Tracing the interface of a minibinder against an SseB family protein

The target, an SseB family protein from a gammaproteobacterium: MSTENSIDLNELLNQAHQGELEVDAFMSQFLQTQIFMPVTDPKDSDDSAPIGFQKSDKAVPLTLDTGEGFQVMILFSDPQQSKAFLQGFPEYTGGFIAEVPWMLERLGEGMGFSLNPNNENGIDFDPETVRQLLTLHQKQSQQS

The starting minibinder, 70 residues long: LELLIEEVGNGRFVVFPSRFGKKIRIYVVEADKDNPKIKAKVIEIDDDEEGWKKAYEEIKKIFEEFKKKQ

Structure prediction before any mutation:
Amino acid sequence: MSTENSIDLNELLNQAHQGELEVDAFMSQFLQTQIFMPVTDPKDSDDSAPIGFQKSDKAVPLTLDTGEGFQVMILFSDPQQSKAFLQGFPEYTGGFIAEVPWMLERLGEGMGFSLNPNNENGIDFDPETVRQLLTLHQKQSQQS
Amino acid sequence: LELLIEEVGNGRFVVFPSRFGKKIRIYVVEADKDNPKIKAKVIEIDDDEEGWKKAYEEIKKIFEEFKKKQ
Repeated sequence: MSTENSIDLNELLNQAHQGELEVDAFMSQFLQTQIFMPVTDPKDSDDSAPIGFQKSDKAVPLTLDTGEGFQVMILFSDPQQSKAFLQGFPEYTGGFIAEVPWMLERLGEGMGFSLNPNNENGIDFDPETVRQLLTLHQKQSQQS
Repeated sequence: LELLIEEVGNGRFVVFPSRFGKKIRIYVVEADKDNPKIKAKVIEIDDDEEGWKKAYEEIKKIFEEFKKKQ
């Protein structure tokens, strides 16, 4: 039977790493994918609490201050890709899957991100590339 | 090359590489339980033997300074 009409980000990254995918095609498809975002796990979060009103003020994404005038957020194509890396950041025991455009809007244009940093298919995105992705997303939203 | 994780006192030293175009960006993270802002130094090298030799020397220097602060 047919599978879901979703793009596998790990395979997309592998294609880009192997030089099998043009930059414009990568960016367009990347915007249709999801990422895993590690966060600090809320210590006092009650798993029976209403989802919409959990008080998780300490649940923040893993970001690094590079001293280059911008921060870099750490992201993965899926939770499995994060396991070895997060041994270095044991406070980041939680996380969630987010749509790439949602993530980009939280990031804004002033940050970069590192996607799959401990994997050969990983790619760093500087703030300029984030800006390009946001612009492309806005164009795609206007056309649909 | 490889994820490095070293704990010293209340601090944690983490090193990992990532690809940025034709360059390698090496993040050298000095994490501290008492500081919610995680700082990193970035070493950018060519992906060749000379680049990696320079990176390892710089990482070692940063680690020694990190240990002195603990």

The site combines hydrophobic target residues, including Leu64, Phe85 and Phe89, with acidic ones such as Asp65, Glu68 and Asp124. The binder meets them mostly with its strands, whose backbone hydrogen-bonds to target Asp65 and Asp124. Nothing here has been made or tested; all structures and binding effects are predictions. Each mutant is compared with the parent sequence, meaning the best design so far.

Is predicted binding enhanced by V14I with P17K?

Result: Yes, enhanced. On the binder's second strand, Ile14 keeps valine's contacts with target Gly88 and Phe89. Pro17 only grazes target Pro117, whereas Lys17 forms a backbone hydrogen bond with target Asn118, perhaps because lysine has the backbone NH that proline lacks. Binder Ser18 loses its bond to target Ser114. Both substitutions enter the parent sequence, with the credit undivided.

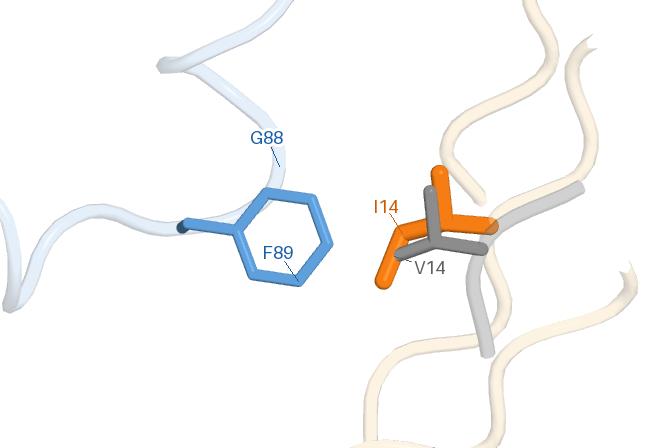
V14I beside target Gly88 and Phe89, with the old side chain gray, the new one orange and target residues blue. Here and below, any dashes link polar atoms that lie close in one sampled model; some don't hold up in repeat predictions, and the text doesn't count them.

Is the S18H, V42Q mutant predicted to be the better binder?

Result: No, predicted far worse, with no reliable placement on the target. In the parent, Ser18 hydrogen-bonds to target Asp124, and Val42, on the fourth strand, rests against target Thr66 and Glu68. Both replacements are larger, so either may crowd its site.

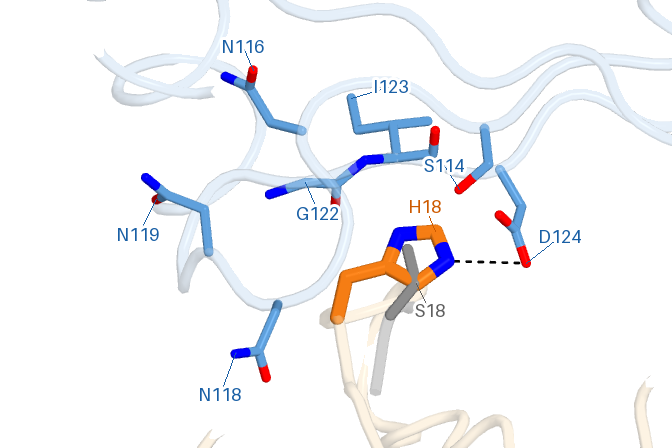
S18H among target residues including Ser114, Asn118 and Asp124.

What impact do Y27M and V29F have on binding strength?

Result: Predicted strength falls sharply, and the docking becomes uncertain. On the binder's third strand, Tyr27 touches target Leu64 and Val72 and hydrogen-bonds to Asp124, which methionine's side chain cannot do in the same way. Binder Val29 fits against target Leu64 and Phe89, where phenylalanine may be too bulky.

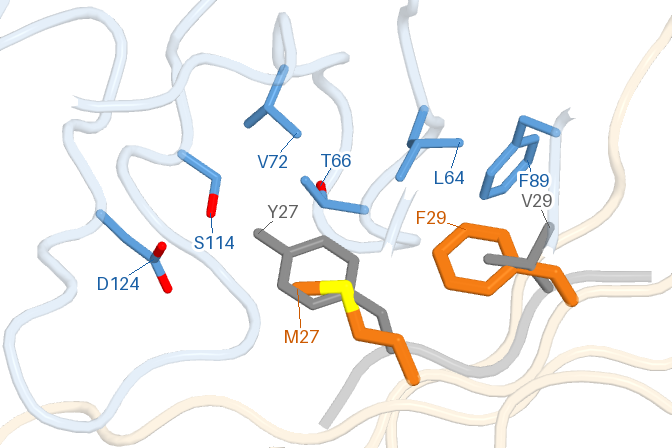
Y27M and V29F near target Leu64, Phe89 and Asp124.

Would swapping the parent for the R12T, I38L mutant improve our hit?

Result: No, a predicted setback. Binder Arg12 lies against target Gly88 and Pro90, while the shorter threonine makes no lasting contact. Leu38 retains isoleucine's backbone bond to target Asp65 and its contacts with Leu64 and Phe89, but loses Tyr92. Binder Lys37 also lets go of target Asp65.

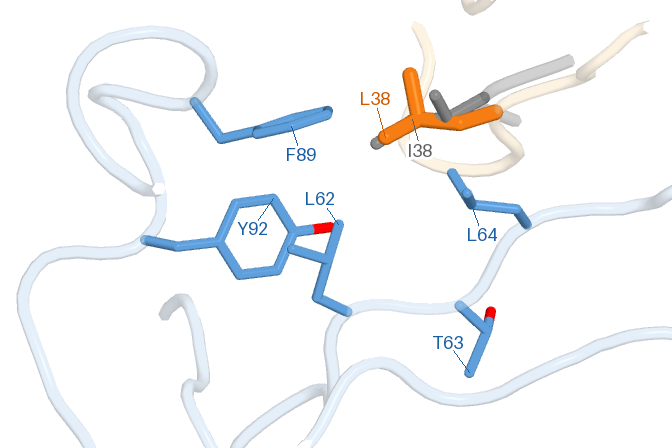
I38L beside target Leu64, Phe89 and Tyr92.

Do I14E and R19H enhance modelled binding?

Result: No, it is greatly diminished, and no convincing complex emerges. Glutamate puts a charge where binder Ile14 meets target Gly88 and Phe89, probably a poor match for that nonpolar surface. Histidine could also disturb binder position 19, where arginine touches target His17 and pairs its backbone with Asp124.

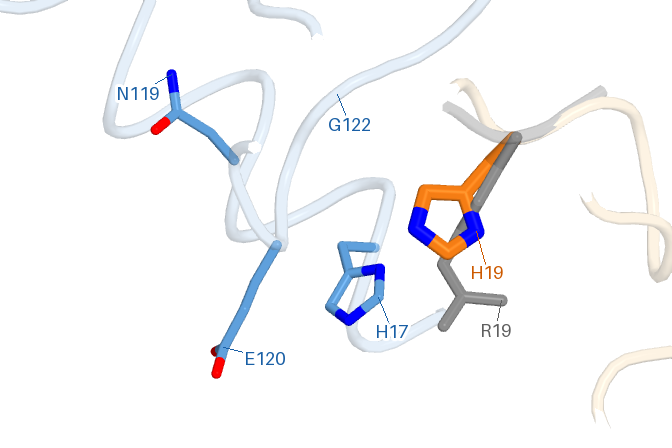
R19H overlaid on the parent's pose, near target His17, Glu120 and Gly122.

Do L3F and A40L make the better binder?

Result: No, predicted much worse, without a trustworthy binding mode. Binder Leu3, in a loop, contacts target Ala84 and Phe85 and has a backbone hydrogen bond to Asn118. Binder Ala40 sits against target Leu64 while pairing backbones with Asp65. Extra bulk there could push the paired strands apart, though Phe3 may share the blame.

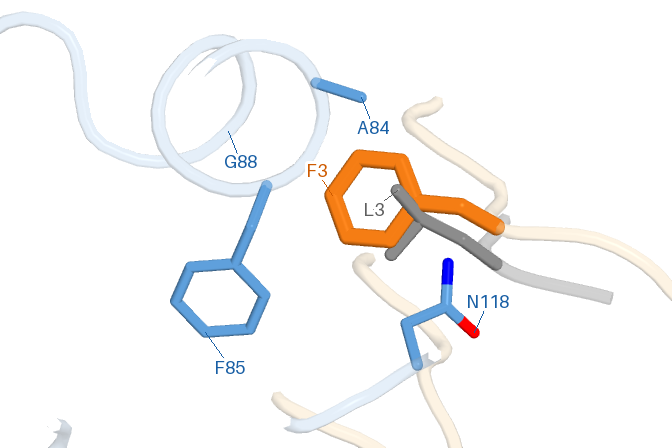
L3F near target Ala84, Phe85 and Asn118.

How do R25S and V42I affect binding strength?

Result: Computed strength drops steeply, and the binder's position is unresolved. Arg25, on its third strand, forms salt bridges with target Glu68 and Asp124, and serine has neither the charge nor the reach to replace them. Isoleucine also adds bulk where binder Val42 meets target Thr66 and Glu68.

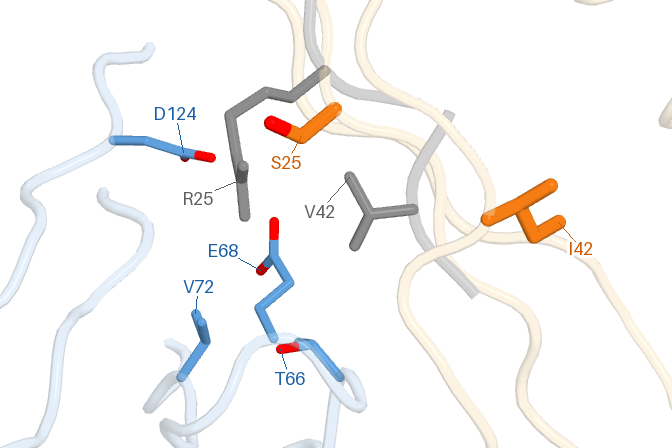
R25S and V42I overlaid on the parent's pose, near target Thr66, Glu68 and Asp124.

Would moving to R12F with K39R be an improvement?

Result: No, a large predicted setback. Binder Phe12 keeps target Pro90 but loses Gly88, and binder position 39 only brushes target Asp65 with either side chain. A backbone hydrogen bond to target Asn118 is gained at binder Lys17 and lost at Leu3, while binder Arg25 loses its packing against target Asp124. These modest changes do not readily explain so large a drop.

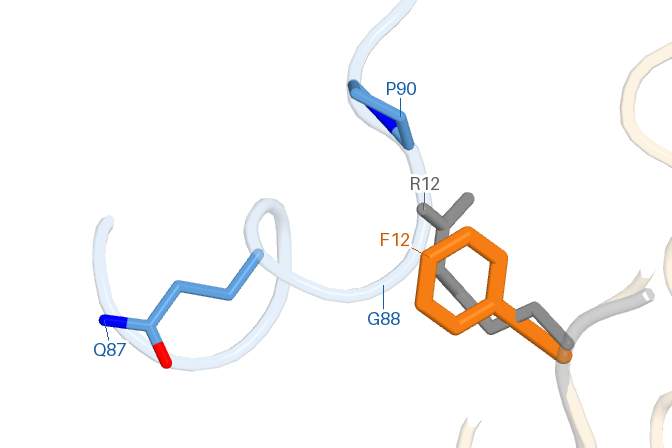
R12F beside target Gln87, Gly88 and Pro90.

Is binding enhanced in the A40N, V42N mutant?

Result: No, it is predicted to be greatly diminished. The asparagines hydrogen-bond to the target backbone at Asp65 and Thr66, respectively. However, binder position 40 loses its backbone pairing with target Asp65 and its contact with Leu64, and position 42 stops packing against target Thr66 and Glu68. Binder Leu3, Arg12 and Arg25 lose contacts too. The new bonds seem a poor trade for the original fit.

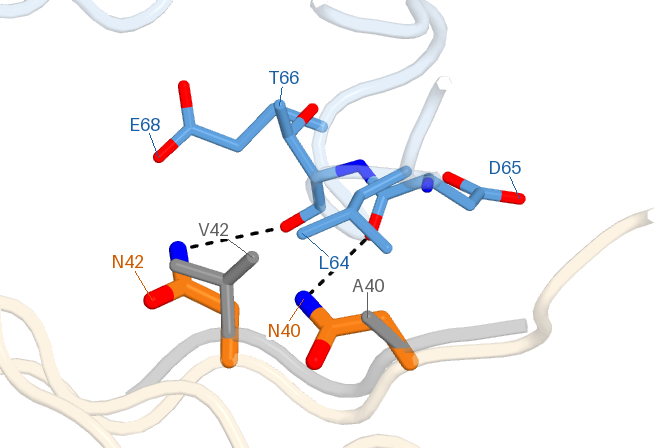
A40N and V42N beside target Leu64, Asp65, Thr66 and Glu68.

Is the R19F, D32I mutant expected to be the better binder?

Result: Yes, predicted better. Binder Phe19 preserves arginine's contact with target His17 and backbone bond with Asp124, and its flat ring also lies against target Glu120 and Gly122. Binder Lys17 gains a salt bridge to target Glu120. Binder position 32 has no steady contact before or after, so Phe19 is the likelier cause, though it is never tried alone. Both substitutions join the parent sequence.

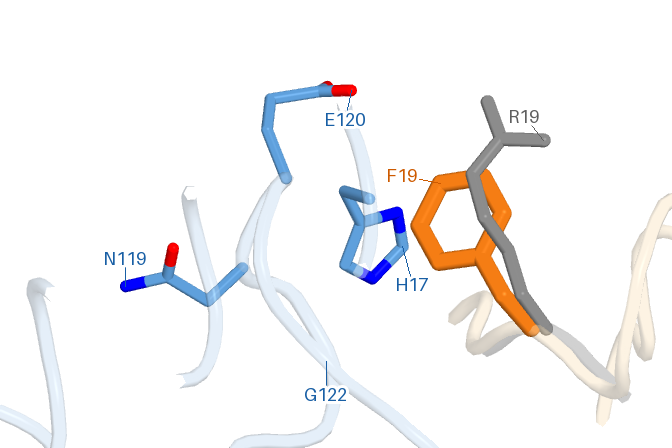
R19F near target His17, Glu120 and Gly122.

What do F16M and R25G do to binding strength?

Result: Predicted strength decreases greatly, and the binder docks differently. In the parent, Phe16 nestles against target Leu64, Phe85 and Pro117; Met16 instead touches target Pro79 and pairs backbones with Gly95. Binder Gly25 offers nothing in place of arginine's salt bridges. Losing the ring and the charge together probably unseats the original arrangement.

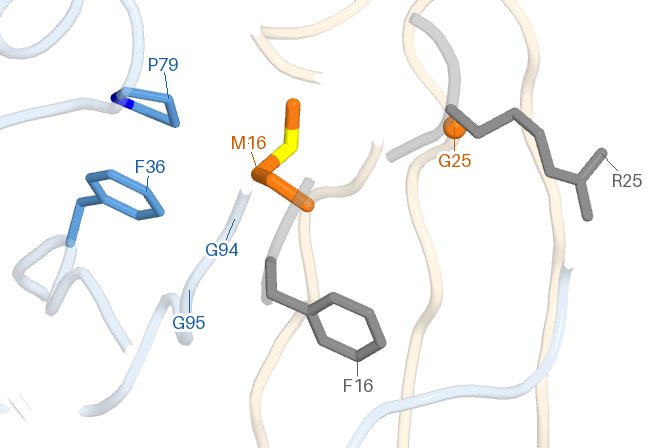
F16M and R25G with the parent overlaid on the mutant's pose, near target Phe36, Pro79 and Gly95.

Would adopting E2K and V42I improve our hit?

Result: No, a major predicted setback, with no dependable docking. Binder Glu2, in a loop, only skims target Asn118, whereas Val42 sits against target Thr66 and Glu68. V42I has now appeared in two mutants that fare badly, hinting at little spare room there, although the charge reversal could also matter.

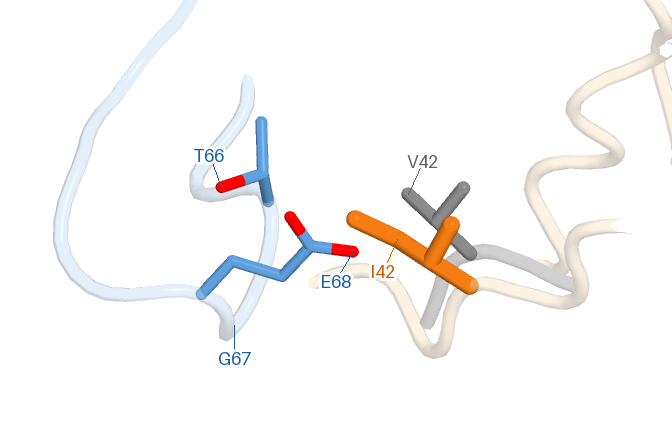
V42I beside target Thr66, Gly67 and Glu68.

Is modelled binding enhanced by A31V with K37N?

Result: No, essentially unaltered, so the parent stays. Binder Val31 just reaches target Phe89, where alanine makes no steady contact. In a binder loop, Asn37 trades lysine's salt bridge with target Asp65 for a hydrogen bond, suggesting that a neutral polar partner may suffice.

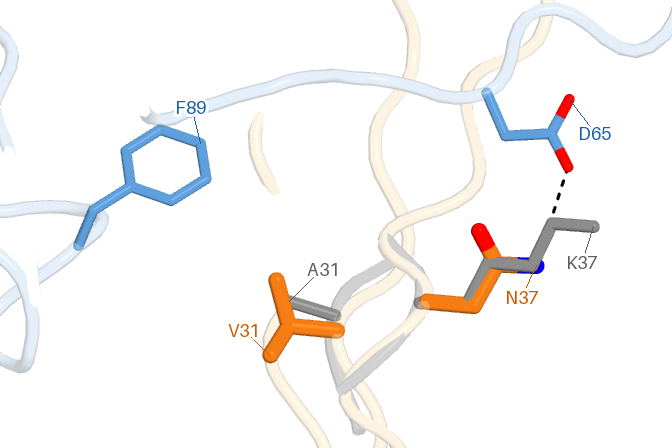
K37N and A31V near target Asp65 and Phe89.

Is the I14F, Y27E mutant predicted to bind better?

Result: No, predicted far worse, and its placement is doubtful. Phenylalanine may overfill the space between binder position 14 and target Phe89. Glutamate removes binder Tyr27's ring from target Leu64 and puts a negative charge near Asp124, where repulsion is likely.

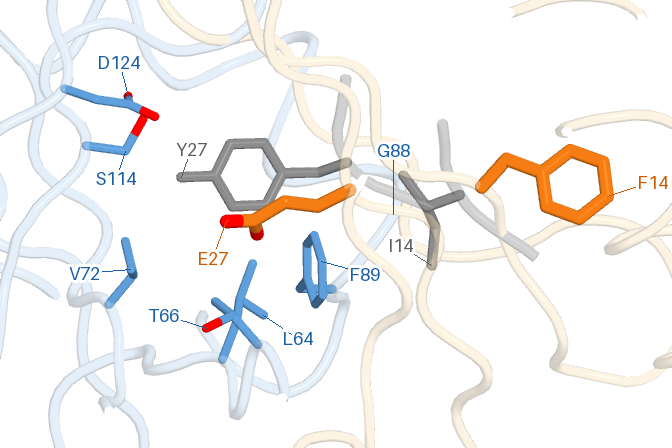
Y27E and I14F overlaid on the parent's pose, near target Leu64, Phe89 and Asp124.

What is the impact of S18P and I38L on binding strength?

Result: Expected strength falls heavily, with no credible complex. Proline lacks the hydroxyl that binder Ser18 offers target Asp124, and it may distort the strand. Binder Ile38 contacts target Leu64, Phe89 and Tyr92, and leucine loses the last of these in the earlier I38L mutant, so both substitutions are suspect.

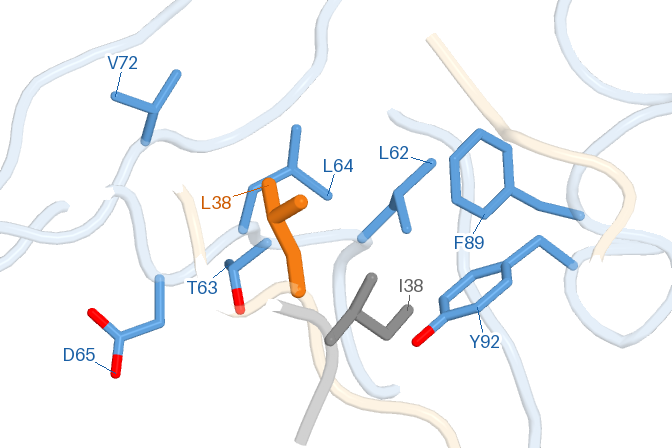
I38L overlaid on the parent's pose, near target Leu64, Phe89 and Tyr92.

Would switching to I14A with A40S improve our hit?

Result: No, a large predicted setback, and the binder shifts. Its Ala14 falls short of target Phe89. Binder Ser40 keeps the backbone pairing with target Asp65 and adds a hydrogen bond, but gives up Leu64. Binder Lys17 and Phe19 also lose target Glu120, and Phe19 loses Gly122. Reduced hydrophobic contact plausibly lets the binder slide.

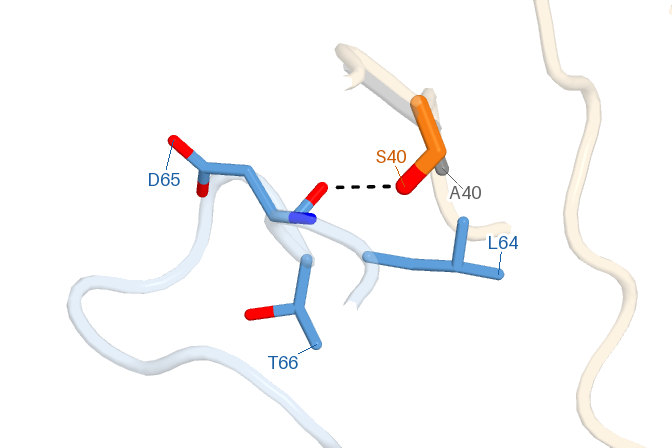
A40S beside target Leu64, Asp65 and Thr66.

The best design carries V14I, P17K, R19F and D32I, and is predicted to bind far better than the start, with a confidently modelled interface.

Its sequence: LELLIEEVGNGRFIVFKSFFGKKIRIYVVEAIKDNPKIKAKVIEIDDDEEGWKKAYEEIKKIFEEFKKKQ

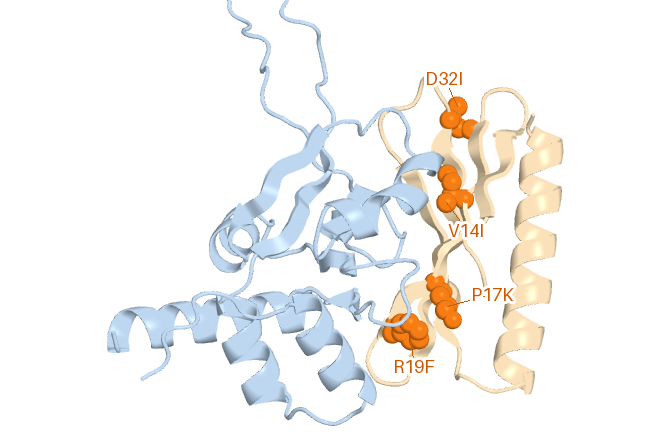
The final complex, with the target pale blue, the binder pale orange and side chains that differ from the start as orange spheres.

Because the substitutions come in pairs, preferences at single positions remain inferences. The predictions favor backbone pairing from binder positions 17 and 19 to target Asn118 and Asp124, and from positions 38 and 40 to target Asp65. They also favor closely fitted hydrophobic side chains, namely binder Leu3, Ile14, Phe16, Val29 and Ile38, over the target patch of Leu64, Phe85 and Phe89.

Around target Asp124, the favored partners are a small hydroxyl at binder position 18, a long positive side chain at 25 and tyrosine at 27. Binder Lys17 and Phe19 suit the target's Glu120 loop, and Arg12 reaches target Gly88 and Pro90, while binder positions 31 and 37 look more forgiving.

The predictions argue against larger or more polar replacements for binder Ala40 and Val42, acidic residues at 14 or 27, proline at 18, and adding hydrogen bonds at the expense of hydrophobic fit.